Substitutions in a minibinder designed against a NUDIX hydrolase domain-like protein

The target was a NUDIX hydrolase domain-like protein from Aspergillaceae.

Target sequence: MDTYGNSLDAKGRPIVRTGVNAFVFRPDGTFLMGIRKGSHGAGTWGLPGGHLEFGESLEECVHRELKEETDLEVSNVQFFTVTNDFFTNEKKHYTTNFFTAKVMDSEKEAQIMEPNKCDEWAWFTWEEVMDYYREGEDKENKFKEGPLFLPTASLILQREELHPLGFHLMKSVPKTKFVKE

Starting binder sequence: MRRLIRELERLVRRFYRRGIMTDELFEFFMEMIESFRRSPASDKLRRRVRALIRMLERAERRAA

The predicted pose of the binder on its target:
Amino acid sequence: MDTYGNSLDAKGRPIVRTGVNAFVFRPDGTFLMGIRKGSHGAGTWGLPGGHLEFGESLEECVHRELKEETDLEVSNVQFFTVTNDFFTNEKKHYTTNFFTAKVMDSEKEAQIMEPNKCDEWAWFTWEEVMDYYREGEDKENKFKEGPLFLPTASLILQREELHPLGFHLMKSVPKTKFVKE
Amino acid sequence: MRRLIRELERLVRRFYRRGIMTDELFEFFMEMIESFRRSPASDKLRRRVRALIRMLERAERRAA
């Protein structure tokens, strides 16, 4: 383990980690974001998600992390895109796999199930995120002057023309499945 | 505002008729459109509906 808490490979190099983030939609087309706490990106607004664990699919990871963090259940979990993210200050390196999903019960509130990891959940439109990224043009400023979590900012920068509701319409990205016995 | 939402609905229904959009995504968009109809008109909502129209129009050109 290095001084930043990274696991090391056989040659003493820090391990690159795999994570997931999910756009969890309600029927009104808003999706869930929260203020991160207690780890890398603390104080930033990010999508719900977490680390891929050994032996699970990316989709299983999405379901598990959402249940653990918010008590929400989702359907229609679909791959969206991936970003490559290096957290300079924390010296951590992730590939972040983004998914879209729909809440199963739109009447249920997202709960703060892990208060040491999250301060607040709120619902946003993609337009609100884009306005904030482009200089905080949202006069209501739902983000309370907090920066976006690096993978969300990376998504905007690296996938500029993608809209999380529009990507699946083209069906141009090959689907990948985790093959289990 | 009503004209703009009607334009969005027309696009969504065209995508569905052409088989570009799944049943699940179509139902999601139609539910969202109904939410827009119940919402007060605002500059924020107008910009949101226009952005969705542009996104669908771009997707249509790429599907051609």

Each effect reflects how a structure prediction model rated the interface, so structures and outcomes alike were computed, not measured.

The first variant combined Phe28Ser in binder helix 2 with Arg47Ser in helix 3, and ranked far worse than the starting design. Phe28 had rested against target Phe25, Arg26, Pro27, Gly29, Lys102 and Leu165, while Arg47 had formed a salt bridge with target Asp131. The variant could not be placed reliably. Serine offers neither a broad nonpolar face nor a charge, but the two losses could not be separated.

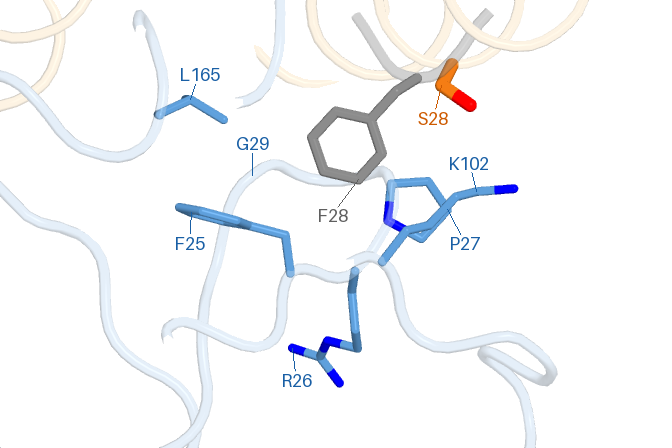
Phe28Ser, with the old side chain in gray, the new one in orange, and target Phe25, Arg26, Pro27, Gly29, Lys102 and Leu165 in blue. The close-ups each come from a single predicted structure, whose polar contacts are dashed; the text counts only contacts that most of the models share.

Arg48Lys, in helix 3, ranked far lower than the starting design. Arginine had hydrogen bonded to the backbone of target Asp28 and Gly29 and leaned on target Thr125; with lysine, no dependable binding arrangement emerged. Since the charge was retained, the flat guanidinium group and its hydrogen bond donors were probably what mattered.

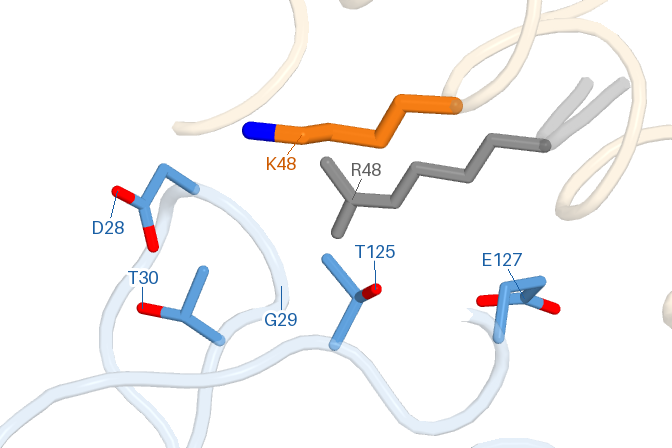
Arg48Lys beside target Asp28, Gly29, Thr30, Thr125 and Glu127.

With Leu52Ile in helix 3, the modelled interface deteriorated. Leucine had grazed target His163 and Leu165, whereas isoleucine made no consistent contact, and binder Phe28 lost touch with target Gly29. Branching closer to the backbone may have disturbed how the helix sat.

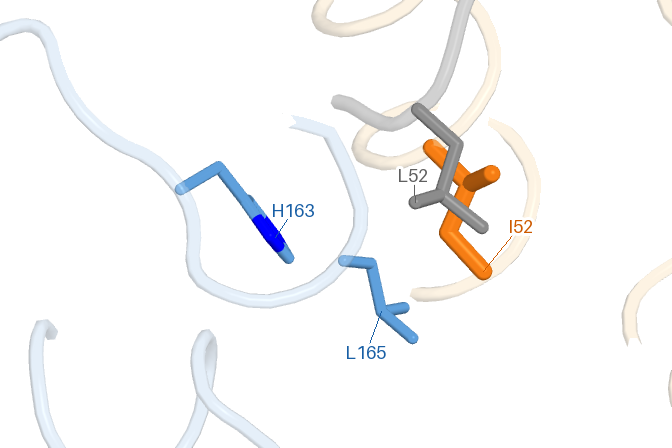
Leu52Ile with target His163 and Leu165.

Glu31Gln, in helix 2, left the ranking essentially unchanged. Glutamate had lain against target Pro27 and paired with target Lys102, while the neutral glutamine only brushed Pro27. The salt bridge therefore appeared dispensable. The substitution was not kept.

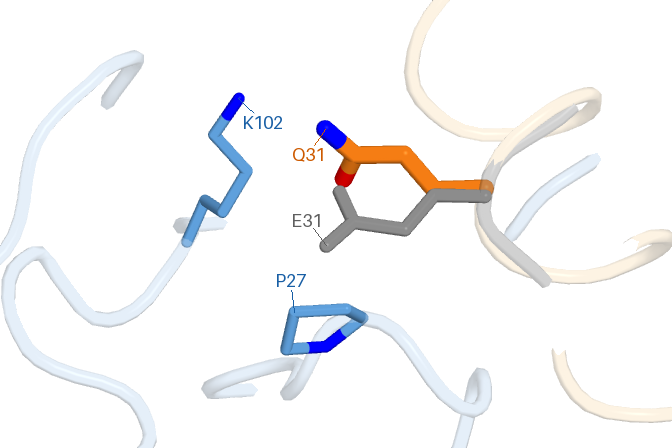
Glu31Gln near target Pro27 and Lys102.

Met21Asp, in the loop between helices 1 and 2, ranked much worse. Methionine had contacted target Leu169, and with aspartate the binder's placement became uncertain. A short, charged side chain was probably a poor partner for that leucine. The starting sequence remained the working design.

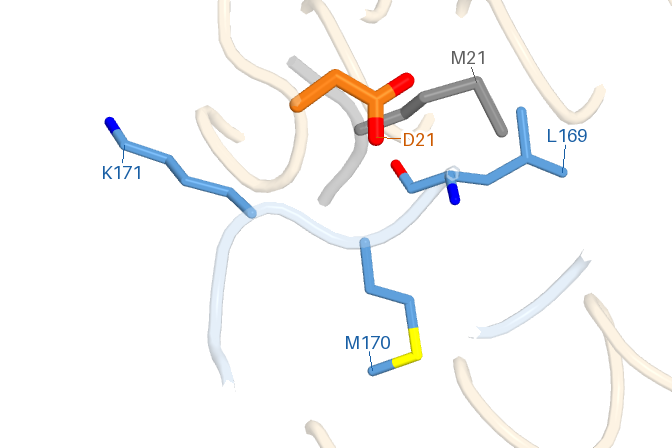
Met21Asp alongside target Leu169, Met170 and Lys171.

Ser35Phe, in helix 2, improved the modelled interface and entered the working design. Both residues lay against target Asp28, but the ring offered more surface, which may have covered this target loop better. Binder Met32 also shifted from target Asp28 and Leu165 to Pro27, binder Arg47 settled against target Glu127, and binder Phe28 left target Gly29.

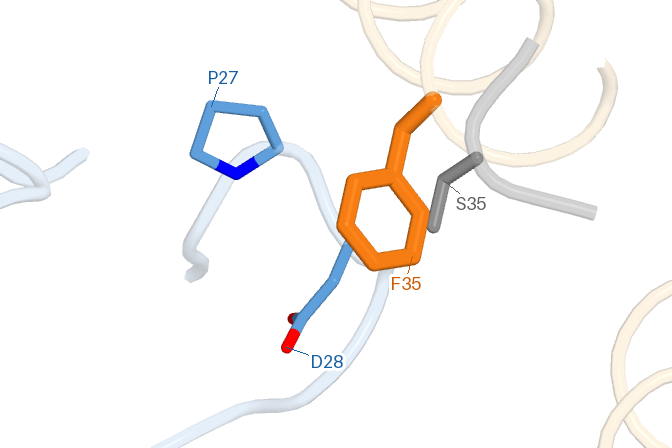
Ser35Phe with target Pro27 and Asp28.

A variant carrying Phe35Asn and Arg47Glu ranked lower than the new working design. Asn35 touched target Pro27 as well as Asp28, while Glu47 gave up the arginine's salt bridges to target Glu127 and Asp131 and found no lasting partner. From this variant alone, either the lost ring or the reversed charge could have been responsible.

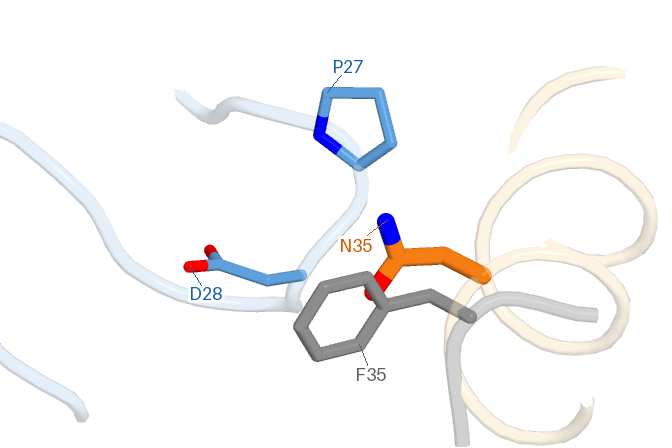
Phe35Asn next to target Pro27 and Asp28.

Phe28Ala caused the modelled interface to deteriorate sharply. The ring had spanned target Phe25, Arg26, Pro27 and Lys102, and with only a methyl group in its place no trustworthy complex was predicted. This single substitution suggested that binder Phe28 was a central anchor.

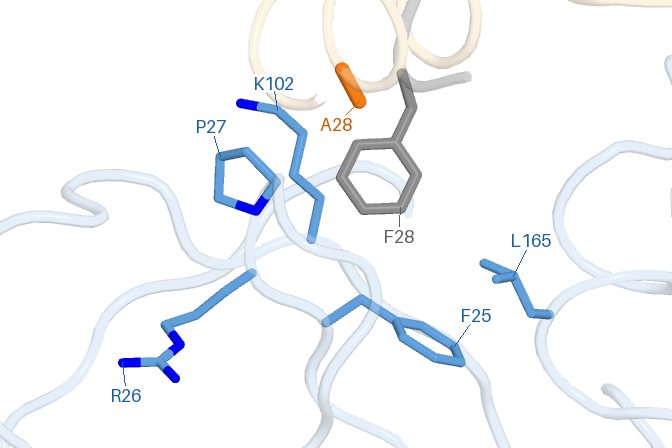
Phe28Ala among target Phe25, Arg26, Pro27, Lys102 and Leu165.

Phe36Trp, in helix 2, ranked about level with the working design and was not retained. Phenylalanine had only skimmed target Asp28; tryptophan, whose ring carries an NH donor, pressed against it and hydrogen bonded to its backbone. Losses elsewhere, between binder Ile20 and target Leu169 and between binder Arg62 and target Met170, may have offset this.

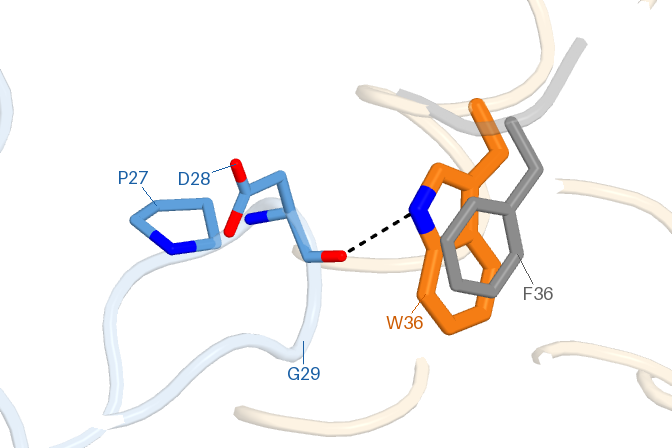
Phe36Trp beside target Pro27, Asp28 and Gly29.

Pairing Phe15Leu in helix 1 with Phe36Tyr made no appreciable difference to the ranking, and neither was kept. The smaller Leu15 scarcely reached target Leu169, on which phenylalanine had rested, while Tyr36 gained closer contact and a backbone hydrogen bond with target Asp28. The substitutions may have been individually neutral or may have cancelled.

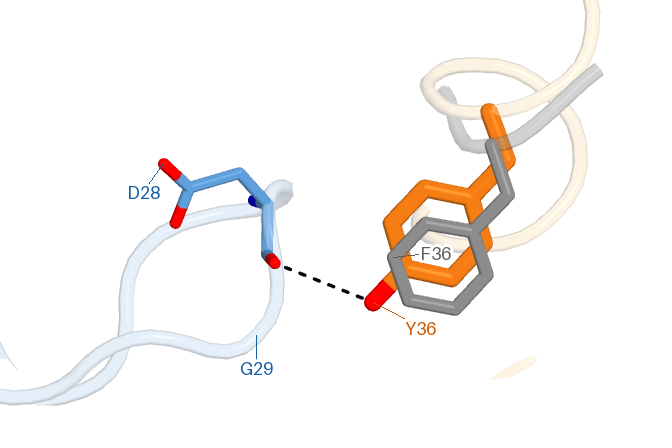
Phe36Tyr with target Asp28 and Gly29.

Together, Phe35Leu and Leu52Met ranked far worse. Leu35 kept the contact with target Asp28 and added Pro27, but Met52 exchanged the leucine's seat on target His163 for a glancing contact with Leu165. Both positions stayed hydrophobic, so shape probably mattered, although neither substitution could be singled out.

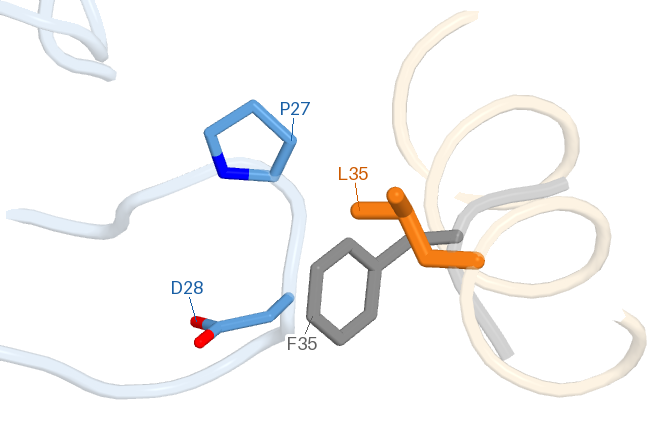
Phe35Leu near target Pro27 and Asp28.

Met21Ile, in the binder loop, ranked far below the working design. Isoleucine met target Leu169 just as methionine had, so the local contacts did not explain the drop. Farther away, binder Met32 regained target Asp28, and binder Arg47 no longer lay flush against target Glu127.

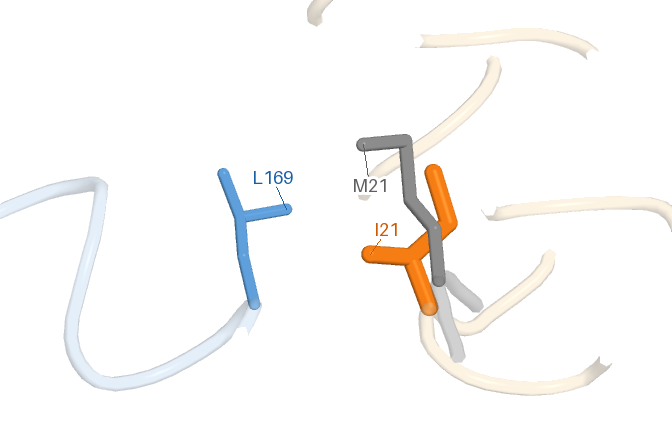
Met21Ile and target Leu169.

The modelled interface deteriorated greatly with Glu31Arg. Glutamate had formed a salt bridge with target Lys102, and the arginine variant had no well-defined position on the target. Because neutral glutamine had been tolerated earlier, repulsion from the lysine or added bulk was a likelier cause than loss of the bridge.

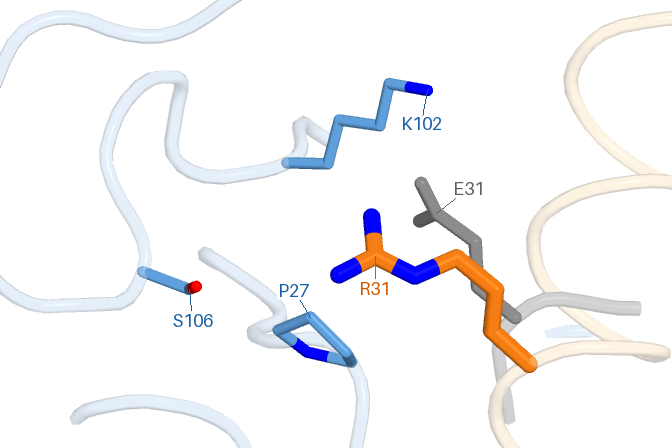
Glu31Arg with target Pro27, Lys102 and Ser106.

Leu56Arg, in helix 3, ranked much lower. Leucine had made only marginal contact with target Leu169, yet with arginine the binder could not be docked with confidence. So slight a contact hardly accounted for this; a long, charged side chain may have disrupted the binder's own hydrophobic packing or the adjoining interface.

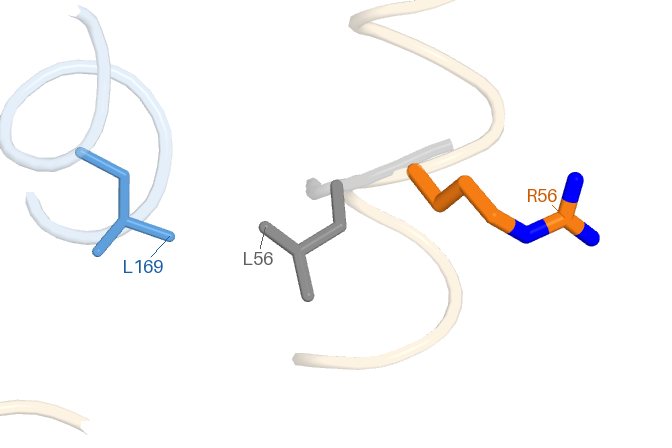
Leu56Arg near target Leu169.

Arg47Glu on its own ranked higher and joined Ser35Phe in the working design. Arginine had formed salt bridges with target Glu127 and Asp131, whereas glutamate hardly touched Glu127. That loss did not explain the gain, though a new contact between binder Phe36 and target Asp28 suggested a small repositioning. The result also pointed to Phe35Asn as the harmful member of the earlier pair.

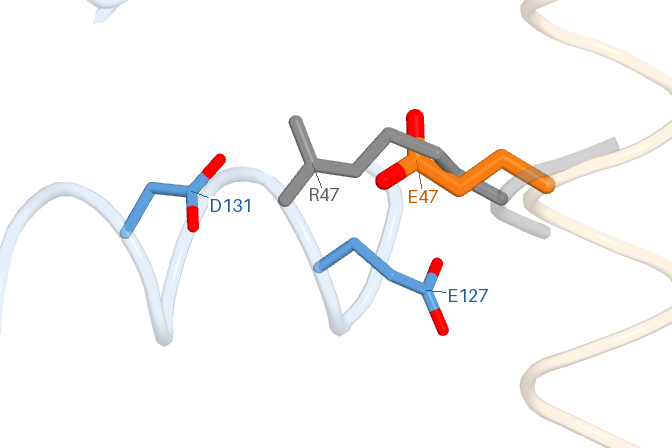
Arg47Glu beside target Glu127 and Asp131.

Met21Ile was then made in this updated working design and again ranked far worse. Contact with target Leu169 persisted, and binder Phe28 and Met32 reached target Leu165. However, binder Arg48, Leu52 and Arg58 lost interactions with target Gly29, His163 and Glu160, respectively. The repeated outcome suggested that the loop needed methionine's flexible, unbranched shape as well as its hydrophobicity.

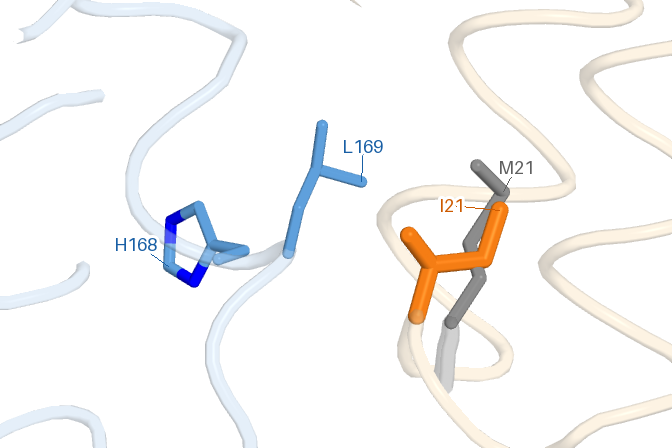
Met21Ile with target His168 and Leu169.

With Glu24Pro in helix 2 and Ala59Ile in helix 3, the modelled interface improved, and both were carried forward. Pro24 retained little of the glutamate's contact with target Asn76. Ala59 had reached only target Leu169, whereas Ile59 extended across target Leu162, Gly166, Leu169 and Met170. Binder Phe28 and Met32 also gained contact with target Leu165. Fuller coverage of this nonpolar patch was a plausible cause, but proline may also have steadied the start of its helix, and neither substitution was tested alone.

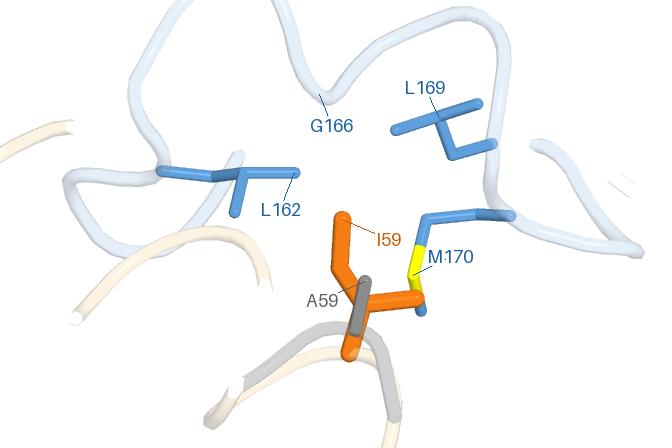
Ala59Ile among target Leu162, Gly166, Leu169 and Met170.

Met55Thr, in helix 3, ranked worse and was discarded. Methionine had stretched over target His163, Leu165 and Gly166; threonine kept only His163, adding a hydrogen bond to its backbone. Binder Arg58 also lost its hydrogen bond and salt bridge with target Glu160, and binder Ile59 left target Leu162. The new polar bond apparently could not replace the longer side chain's nonpolar coverage.

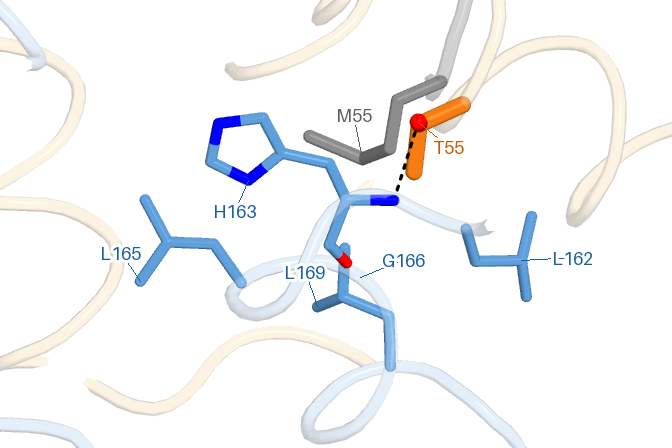
Met55Thr with target Leu162, His163, Leu165, Gly166 and Leu169.

The best design overall carried Glu24Pro, Ser35Phe, Arg47Glu and Ala59Ile. It ranked far better than the starting design, and its interface was predicted with confidence.

Final binder sequence: MRRLIRELERLVRRFYRRGIMTDPLFEFFMEMIEFFRRSPASDKLRERVRALIRMLERIERRAA

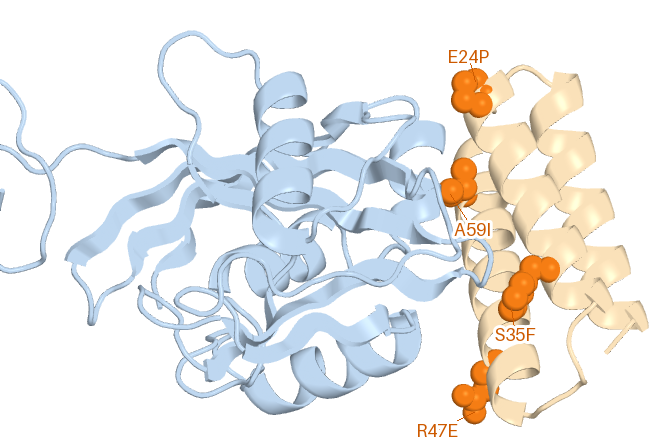
The final complex, with the target in pale blue, the binder in pale orange and the side chains that differ from the start as orange spheres.

Overall, the predictions favored a largely hydrophobic binder face covering two target regions. At the first, target Phe25 to Gly29 together with Lys102, they favored aromatic rings at binder positions 28 and 35, and arginine at 48 to hydrogen bond with the target backbone. At the second, target Leu162 to Met170, they favored methionine at binder positions 21 and 55, leucine at 52 and 56, and isoleucine at 59, the last tested only with proline at 24. In the final model, binder Phe15, Ile20 and Leu25 also gathered around target Leu169, binder Met32 linked the two regions, and binder Arg58 and Arg62 formed salt bridges with target Glu160.

The predictions disfavored shrinking binder positions 28 or 55, introducing charge at 21 or 56, and placing arginine at 31 opposite target Lys102. Even conservative exchanges were costly at binder positions 21, 48 and 52. Polar contacts were a less dependable guide: added hydrogen bonds at binder position 36 brought no evident benefit, the salt bridge at 31 could be spared, and glutamate was preferred at 47 despite the salt bridges that arginine had made.